# Mutations in a Minibinder Against a Nocardia TetR-Family Regulator

The target is a TetR family transcriptional regulator from Nocardia.

Target sequence: MSEQQRRPPALRRTQAERRASTIAKLVEATIETIAEVGYHNASLGEISRRAGVSKGGIFRHFDSRIDLVVAAAEEVGRRHMRAFDNIRTRENADRPLDVTHVLHRARNQIRQETNTVWFELLVAARTEPELRARLAPVTKALIDDVERVAVAALTPGMPADIARLLVTSIVHMFDGEAILRAAYPRPELEDARIEYFSGVFQHLITEHGRIDPSS

Starting design (binder): GKLEQLKELLKLVEQFKEAAGDLERRKELYDKIMDLGFEIGEDPSLMDELFAIMKQVYLVYEDDYEGGMTAEEKIAILDEAISKIEKLIEENQ

The predicted pose of the binder on its target:
């Protein structure tokens, strides 16, 4: 009898863990399919095949195709936010923010091919009311998280409304760059953009710290 | 074509409805319905509605083994699926 057969039942995978594993496979396959062929060509057959899940498996876990693609967008968003988990920790709270590093990381995350899921869905949502309605709260939740991380990372002296303005401007800037560079890459300008805005952000942090460090 | 595939799907779902109580026949028809429905659902204009139709057939098929629904509840679900297919056929003529 193997050691595995003698272990307590609590160490076996539960039904909840098997369900979560299947959902994760479907979500990953959806991300990959949309990134490769686009939102409108991401068929249920291709997603099932890539996930290694039976044709019925999609229907067991998802009520609609829109729910599945929105779950994919949520997962991509969670991956992006995990890239910033260590921007401010108790150990580095007293050190100046490394703005250049943060900007490079933000651009790198937005350039990921998996981020195509967000670009494809947001463009489609302009003309598909059901997708737009379902995507709106998910988009709001991601943007709220981005703003929360930015407010926490900037010094307590920077007003929160300025921090939100700055971070959303940078995200929109990199979104536009990521979309355009597929057809018209400008690597020298793209790199110069990071250098320029690193200086701008560093100056603004210094000025707001000097004028009103408590707000 | 698309219209001919939708008419075949309708026929299969009607046969699935009539096969209540015959689990072997239900499984055979279920497999055919899923294969054809995924094929029709390659068309972006039909993907979302085909998902809804196949989900309804899936729910009845799973209940054949799990229980919990009455025969009348299963028939109602399949009648809704049939109505959706009939509407798609009308829209694509």
């Amino acid at each position: 009898m193997s050691e595995q057969q003698r272990r307590p039942p609590a160490l076996r995978r539960t039904q909840a863990e098997r369900r979560a594993s299947t959902i994760a496979k479907l979500v990953e396959a959806t991300i990959e399919t949309i990134a490769e062929v686009g939102y409108h060509n991401a068929s249920l057959g291709e997603i099932s095949r890539r996930a290694g899940v039976s044709k019925g498996g999609i229907f067991r876990h998802f009520d609609s195709r829109i729910d599945l693609v929105v779950a994919a967008a949520e997962e991509v968003g969670r991956r992006h936010m995990r890239a910033f988990d260590n921007i401010r920790t108790r150990e580095n709270a007293d050190r100046p923010l490394d703005v250049t590093h943060v900007l490079h990381r933000a651009r790198n995350q937005i350039r990921q091919e998996t981020n195509t899921v967000w670009f494809e869905l947001l463009v489609a949502a302009r003309t598909e009311p059901e997708l737009r309605a379902r995507l709106a709260p998910v988009t709001k939740a991601l943007i709220d998280d981005v703003e929360r991380v930015a407010v926490a990372a900037l010094t307590p002296g920077m007003p929160a409304d300025i921090a939100r303005l700055l971070v959303t401007s940078i995200v929109h800037m990199f979104d536009g760059e990521a979309i355009l560079r597929a057809a018209y890459p400008r690597p020298e300008l793209e790199d110069a953009r990071i250098e320029y805005f690193s200086g701008v952000f560093q100056h603004l942090i210094t000025e707001h710290g000097r004028i009103d460090p408590s707000s | 074509g698309k219209l001919e595939q939708l008419k075949e799907l309708l026929k299969l779902v009607e046969q699935f409805k009539e096969a209540a109580g015959d689990l072997e026949r239900r499984k055979e028809l279920y497999d055919k319905i899923m294969d054809l429905g995924f094929e029709i659902g390659e068309d972006p204009s039909l993907m979302d509605e085909l998902f809804a139709i196949m989900k309804q057939v899936y729910l009845v098929y799973e209940d054949d083994y799990e229980g919990g629904m009455t025969a009348e509840e299963k028939i109602a679900i399949l009648d809704e699926a049939i109505s959706k297919i009939e509407k798609l056929i009308e829209e694509n003529q």

Every structure and every outcome below is computed, not measured: a model judged whether each change helps binding, harms it or leaves it as it was.

## Glu42 to Leu and Phe51 to Leu

Q: The starting design serves as the first working design. In its second helix, binder Glu42 hydrogen-bonds to target Ser43. In its third helix, binder Phe51 lies against target Leu44, Ile58, Phe59, Phe62, Asp63, Ser64 and Arg65. What happens when both become leucine?

A: The double mutant is predicted to bind much worse, so the working design stays as it is. The model does not settle on a trustworthy placement, and the new contacts cannot be read. A likely factor is that leucine is smaller than phenylalanine and has no aromatic ring to fill the same space, though Glu42 changes too and neither mutation is tested alone.

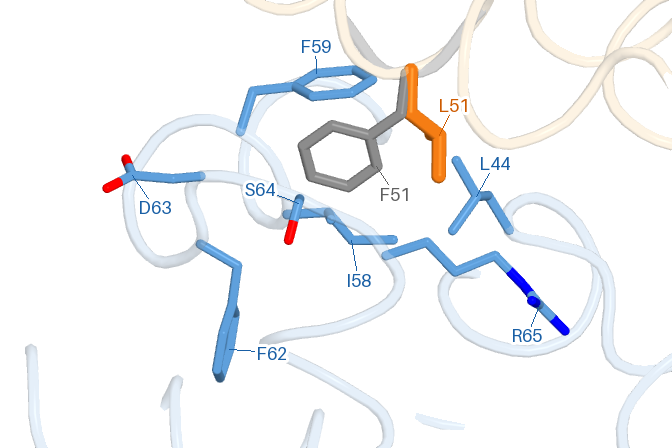
Binder Phe51 to Leu, laid onto the earlier design's pose, with the old side chain gray, the new one orange and target residues including Leu44, Phe59 and Phe62 blue. The close-ups each come from a single predicted structure, whose polar contacts are dashed; the text goes by what most predictions agree on, which may be fewer bonds.

## Lys55 to Arg, Tyr58 to Gln and Glu62 to Lys

Q: These three residues lie along the binder's third helix. Lys55 forms a salt bridge with target Asp63, hydrogen-bonds to the backbone of Phe59 and Phe62, and rests on Phe59. Tyr58 covers target Gly56, Phe59 and Arg60, and Glu62 pairs with Arg60 in a salt bridge. How does the trio of mutations fare?

A: Predicted binding is reduced, and the working design is kept. Arg55 holds on to the Asp63 salt bridge but loses the hydrogen bond to the Phe62 backbone. Gln58 touches only Phe59, and Lys62 has no lasting contact. Part of the cost may be that Lys62 brings a positive charge towards Arg60, which is also positive.

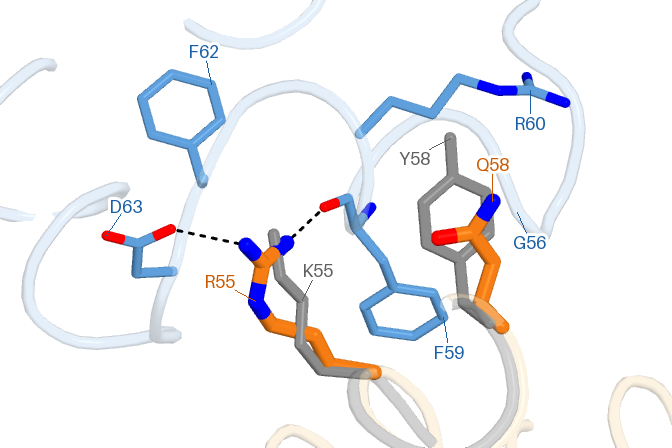
Binder Lys55 to Arg and Tyr58 to Gln, with target Gly56, Phe59, Arg60, Phe62 and Asp63.

## Phe38 to Ala, Phe51 to Trp and Tyr58 to Phe

Q: Binder Phe38, in the second helix, sits against target Leu44, Gly45, Lys55 and Phe59. Phe51 and Tyr58 keep the contacts already described. What follows when one aromatic residue is removed, one is enlarged and one loses its hydroxyl group?

A: By the model, this round is neutral: predicted binding is essentially unchanged, and the working design is not replaced. Ala38 reaches only target Lys55. Trp51 keeps Leu44, Ile58, Phe59, Ser64 and Arg65 but gives up Phe62 and Asp63, while Phe58 keeps all of Tyr58's contacts. Elsewhere, binder Met54 gains Leu44, Met34 loses Phe59, and Asp35 loses its salt bridge with target Lys55. The broad tryptophan may make up for some of what Ala38 gives away.

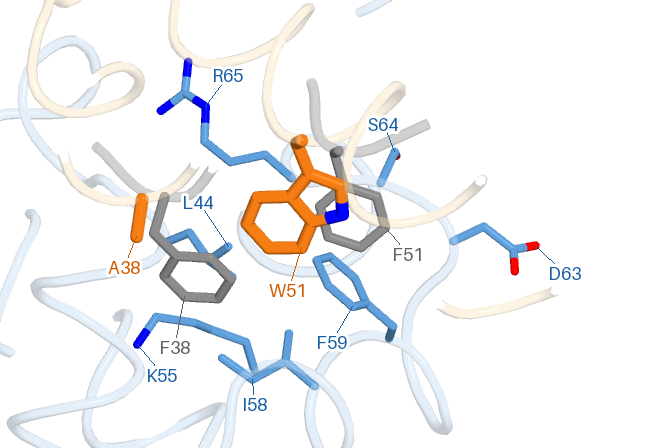
Binder Phe51 to Trp and Phe38 to Ala, with target residues including Leu44, Lys55, Phe59 and Arg65.

## Phe38 to His and Phe51 to Leu

Q: The working design still has phenylalanine at both positions, each in contact with target Leu44 and Phe59. What if Phe38 becomes histidine and Phe51 becomes leucine?

A: The pair is predicted to be strongly deleterious, and neither mutation is carried forward. No reliable placement emerges, so there are no new contacts to compare. Histidine is more polar than phenylalanine and probably suits a greasy neighbour such as Leu44 less well, but the leucine at 51 may matter as much or more.

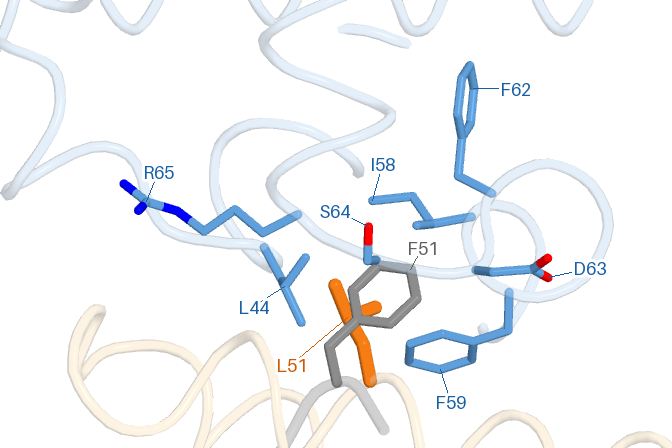
Binder Phe51 to Leu, with target residues including Leu44, Ile58, Phe59 and Phe62.

## Tyr30 to His and Phe51 to Leu

Q: Binder Tyr30, in the second helix, has only a slight contact with target Gly56, whereas Phe51 has its broad set of neighbours. What does changing both do?

A: The model considers this variant far less likely to bind, and the working design stands. Its pose is too uncertain for contacts to be assigned. Since Tyr30 contributes so little contact, the smaller, non-aromatic Leu51 is the more plausible source of the loss, although this pair does not prove it.

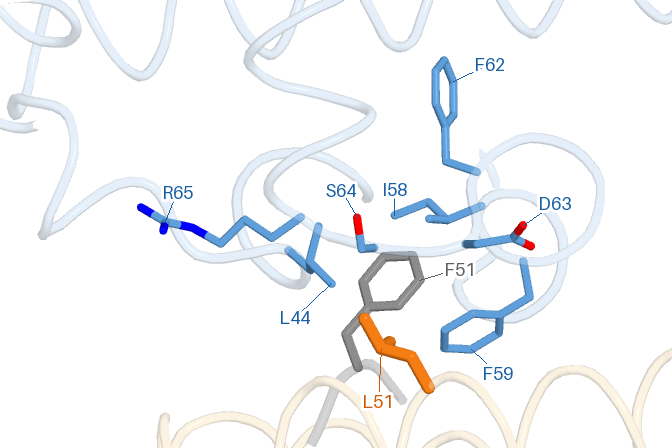
Binder Phe51 to Leu, with target residues including Ile58, Phe59, Asp63 and Arg65.

## Asp35 to Tyr and Lys55 to Glu

Q: Two charged binder residues change here. Asp35 forms a salt bridge with target Lys55, and binder Lys55 forms one with target Asp63 as well as hydrogen bonds to the backbone of Phe59 and Phe62. What happens when the first loses its charge and the second reverses it?

A: Predicted binding drops sharply, and the working design is unchanged. The model gives no dependable view of the altered interface. The charges suggest a reason: Glu55 would put a negative side chain where the target presents the negative Asp63. The share owed to Tyr35 remains unknown.

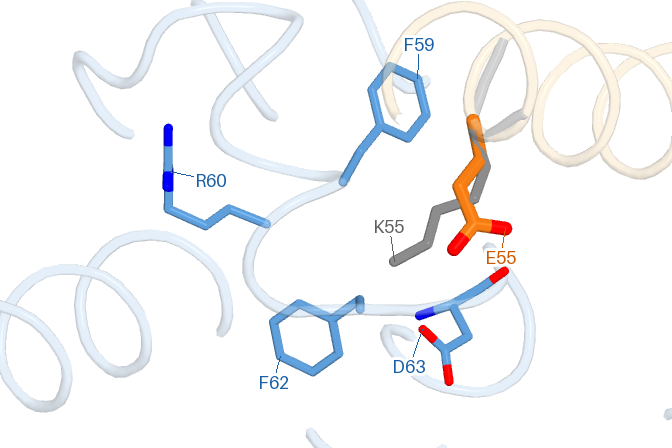
Binder Lys55 to Glu, with target Phe59, Arg60, Phe62 and Asp63.

## Met34 to Gln and Phe51 to Leu

Q: Binder Met34, in the second helix, rests on target Lys55 and Phe59. It becomes glutamine while Phe51 becomes leucine. Where does that leave the design?

A: It is predicted to bind much worse, and the working design is retained. Once more, the placement is too doubtful to interpret. Gln34 swaps a greasy side chain for a polar one beside Phe59, which may hurt, but Leu51 is present too and the two effects cannot be separated.

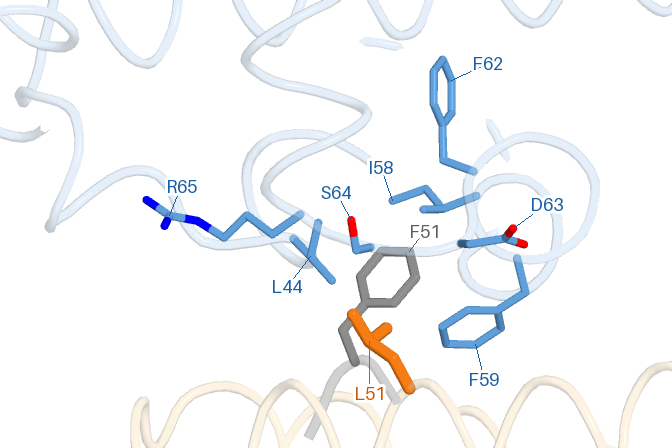
Binder Phe51 to Leu, with target residues including Leu44, Phe59, Phe62 and Ser64.

## Met47 to Gln and Asp48 to Asn

Q: These neighbours lie in the binder's third helix. Met47 touches target Ala42, Ser43 and Arg65, and Asp48 forms a salt bridge with Arg65. What does replacing both with uncharged amides do?

A: This pair is predicted to be beneficial, and both mutations enter the working design. Gln47 hydrogen-bonds to Arg65 and to the backbone of His40, and still lies against Arg65. Asn48 is left with faint contacts to Tyr39, Arg65 and Ile66. The new hydrogen bonds may outweigh the lost salt bridge, though the two mutations are not tested apart.

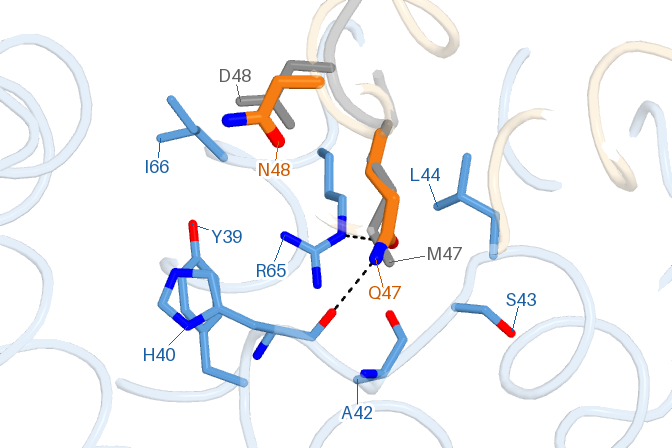
Binder Met47 to Gln and Asp48 to Asn, with target residues including His40, Ser43 and Arg65.

## Tyr30 to Thr, Phe51 to Trp and Lys55 to Arg

Q: Starting now from the design with Gln47 and Asn48, Tyr30 still has its slight contact with target Gly56, Phe51 its broad one, and binder Lys55 its salt bridge and backbone hydrogen bonds. How does this trio compare?

A: Predicted binding is much reduced, so the working design keeps its original residues here. Trp51 actually gains contact with Leu68 and a hydrogen bond to the Asp63 backbone, and Arg55 keeps the Asp63 salt bridge but makes no backbone hydrogen bonds. Thr30 has no steady contact. Elsewhere, Phe38 loses Phe59, Glu42 loses its hydrogen bond to Ser43, and Tyr58 loses Arg60. The bulkier side chains may fit only at the expense of their neighbours.

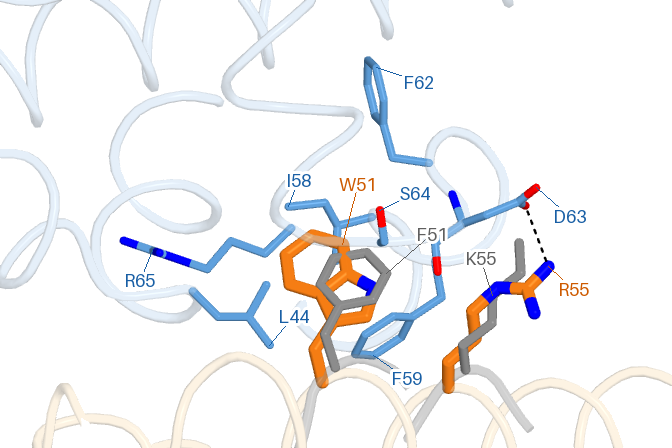
Binder Phe51 to Trp and Lys55 to Arg, with target residues including Leu44, Phe59, Phe62 and Asp63.

## Pro44 to Phe, Phe51 to Ser and Lys55 to Met

Q: Binder Pro44, in the third helix, rests on target His40. It becomes phenylalanine, Phe51 becomes serine, and Lys55 becomes methionine. What does the model make of the combination?

A: It rates the variant far less likely to bind, and the working design holds. There is no secure pose from which to read contacts. Serine is small and polar, a poor stand-in for Phe51, and methionine has no charge to offer Asp63. Either could contribute, and the effect of Phe44 stays hidden.

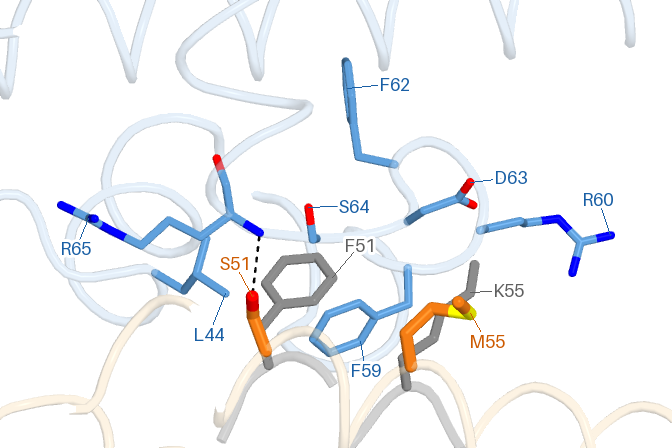
Binder Phe51 to Ser and Lys55 to Met, with target residues including Leu44, Phe59, Phe62 and Asp63.

## Tyr30 to His, Phe38 to Ile and Phe51 to Ile

Q: All three are aromatic residues in the working design: Tyr30 only grazes target Gly56, while Phe38 and Phe51 both meet Leu44 and Phe59. What if two become isoleucine and one histidine?

A: The change is predicted to be severely deleterious, and none of it is kept. The modelled arrangement is not firm enough to list contacts. Isoleucine is greasy but lacks an aromatic ring, which hints that greasiness alone does not replace these phenylalanines.

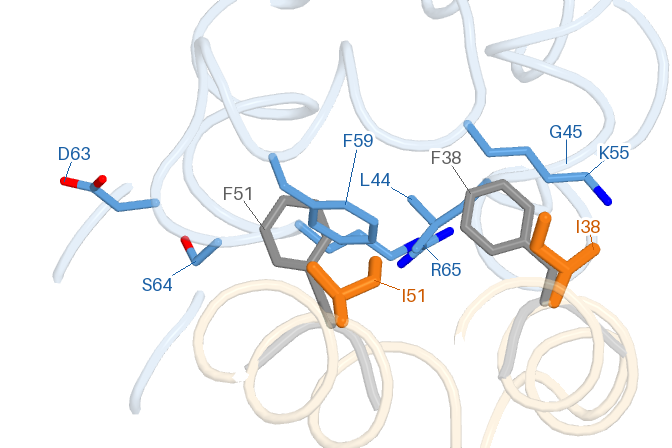
Binder Phe51 to Ile and Phe38 to Ile, laid onto the earlier design's pose, with target residues including Leu44, Gly45, Lys55 and Phe59.

## Phe38 to Lys, Glu42 to Lys and Lys55 to His

Q: Phe38 lies against target residues that include Leu44 and Lys55, Glu42 hydrogen-bonds to Ser43, and binder Lys55 pairs with Asp63. What comes of two new lysines and a histidine?

A: Binding is predicted to be much worse, leaving the working design as it was. The new side chains cannot be placed with confidence. One likely problem is Lys38, which trades an aromatic ring for a positive charge near the target's own Lys55.

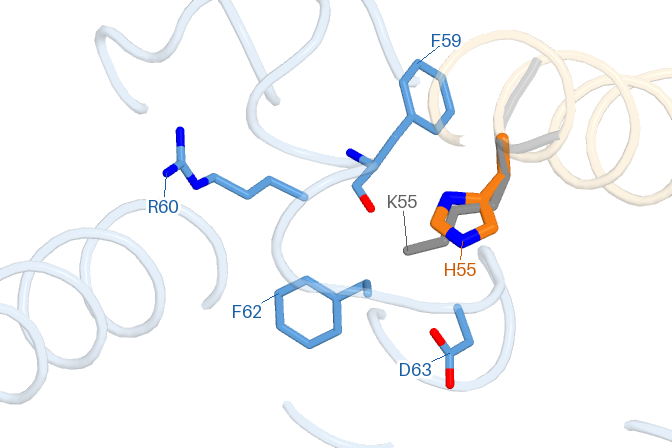
Binder Lys55 to His, laid onto the earlier design's pose, with target Phe59, Arg60, Phe62 and Asp63.

## Asp35 to Glu, Gln47 to Thr and Lys55 to Val

Q: Asp35 holds a salt bridge with target Lys55, the newer Gln47 hydrogen-bonds to Arg65 and the His40 backbone, and binder Lys55 pairs with Asp63. What do these three substitutions do together?

A: The model predicts a large loss of binding, and the working design remains. Glu35 has only a weak contact with target Lys55, despite keeping the negative charge. Thr47 touches Leu44 and Arg65 without the hydrogen bonds, and Val55 rests on Phe59 and Asp63. Valine cannot form a salt bridge, so several polar links disappear at once, probably adding up.

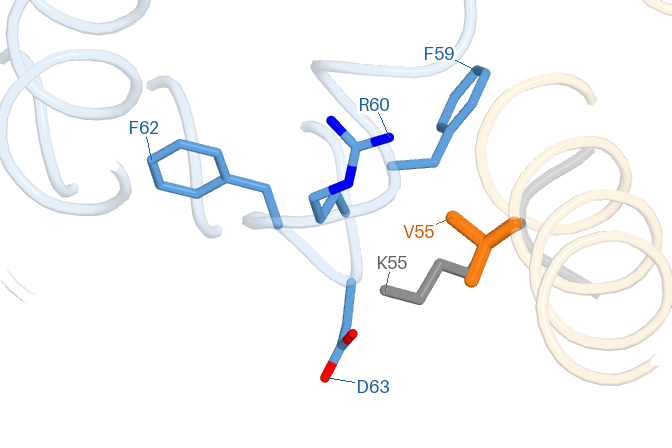
Binder Lys55 to Val, with target Phe59, Arg60, Phe62 and Asp63.

## Phe38 to Val, Gln47 to Met and Phe51 to Trp

Q: This set returns position 47 to its original methionine, trims Phe38 and enlarges Phe51. Gln47 has its hydrogen bonds to Arg65 and the His40 backbone, and both phenylalanines keep their earlier contacts. How does the result rank?

A: It is predicted to bind far worse than the working design, which is kept. Val38 retains Leu44 and Lys55, Met47 touches Ser43 and Arg65, and Trp51 again lacks Phe62 and Asp63. Losing Gln47's hydrogen bonds may contribute, but the contacts do not fully explain so large a drop, given that Trp51 with Ala38 was neutral earlier.

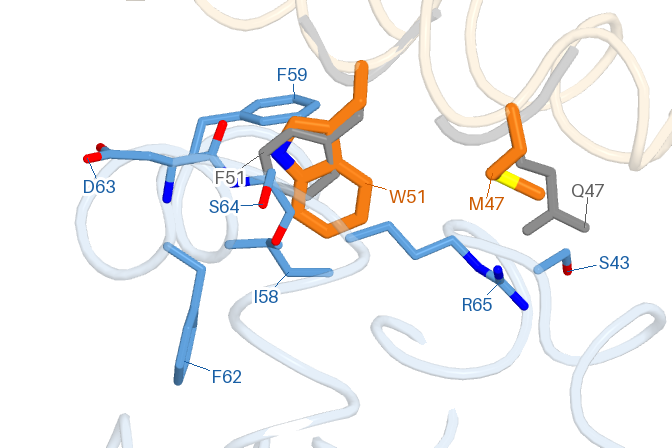
Binder Phe51 to Trp and Gln47 to Met, with target residues including Ser43, Phe59, Phe62 and Arg65.

## Phe38 to Lys and Phe51 to Ile

Q: The working design again offers its two phenylalanines, which share target Leu44 and Phe59. What if one becomes lysine and the other isoleucine?

A: Predicted binding falls steeply, and both phenylalanines stay. The pose is unreliable, so the contacts remain unknown. The pair replaces two aromatic rings, one with a charged chain and one with a smaller greasy one, and that shared loss of aromatic surface is a reasonable suspect.

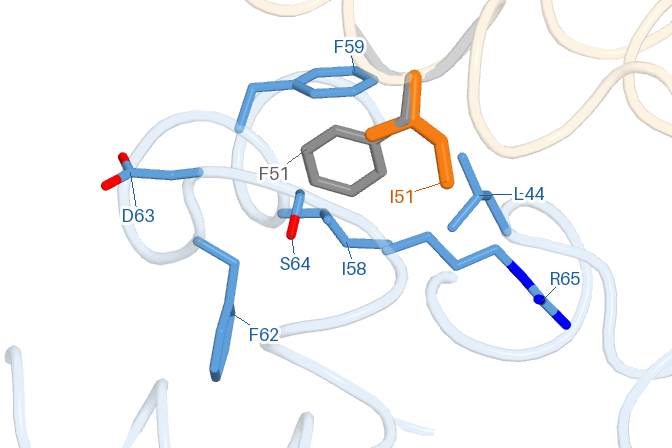
Binder Phe51 to Ile, laid onto the earlier design's pose, with target residues including Leu44, Ile58, Phe59 and Phe62.

## Glu14 to Gln, Glu18 to Ala and Met34 to Leu

Q: Glu14 and Glu18 are in the binder's first helix and have no steady contact with the target. Met34, in the second helix, rests on Phe59 in the working design. What do the three mutations do together?

A: The trio is predicted to bind better, and all three mutations join the working design. Gln14 and Ala18 still do not touch the target, while Leu34 rests on both Lys55 and Phe59, and Phe38 gains Ile58. Leucine keeps position 34 greasy, which suits Phe59, but the contacts cannot show how much the first-helix mutations contribute.

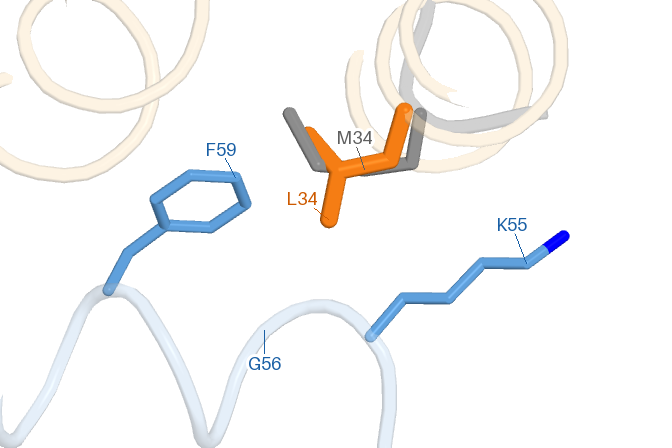
Binder Met34 to Leu, with target Lys55, Gly56 and Phe59.

## The Best Design

The best design overall is this last one, with Gln14, Ala18, Leu34, Gln47 and Asn48. It is predicted to bind better than the starting design.

Best design (binder): GKLEQLKELLKLVQQFKAAAGDLERRKELYDKILDLGFEIGEDPSLQNELFAIMKQVYLVYEDDYEGGMTAEEKIAILDEAISKIEKLIEENQ

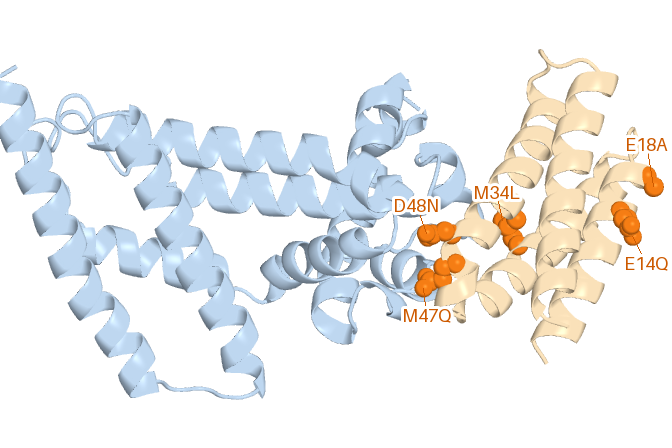
The whole complex, with the target pale blue, the binder pale orange and the side chains that differ from the start shown as orange spheres.

## What This Target Wants From a Binder

The predictions favor an aromatic side chain at binder position 51, facing target Leu44, Ile58, Phe59 and Phe62. Every set containing leucine, isoleucine or serine there does much worse, though always with other mutations alongside. Tryptophan is neutral in one set and part of large losses in others, so phenylalanine is the safer choice.

Position 38 also favors phenylalanine. Alanine appears in a neutral set, while histidine, isoleucine, lysine and valine appear only in poor ones. At position 34 a greasy residue looks suitable, with leucine in the best design. Position 58 seems to want an aromatic ring: phenylalanine keeps tyrosine's contacts in a neutral set, whereas glutamine loses some in a worse one.

Charge matters around the edges. Lysine at binder position 55 matches target Asp63 and reaches nearby backbone. Every replacement tried there, even arginine, belongs to a set that does worse. Glutamic acid at 62 complements Arg60, and aspartic acid at 35 can pair with target Lys55, although one neutral set lacks that pairing. Near Arg65, glutamine at 47 with asparagine at 48 is favored over the original methionine and aspartic acid.

What to avoid, then, is shrinking the aromatic core, placing positive charge near Arg60 or target Lys55, and placing negative charge near Asp63. Because the mutations were always tested in groups, these are leanings for each position, not isolated effects.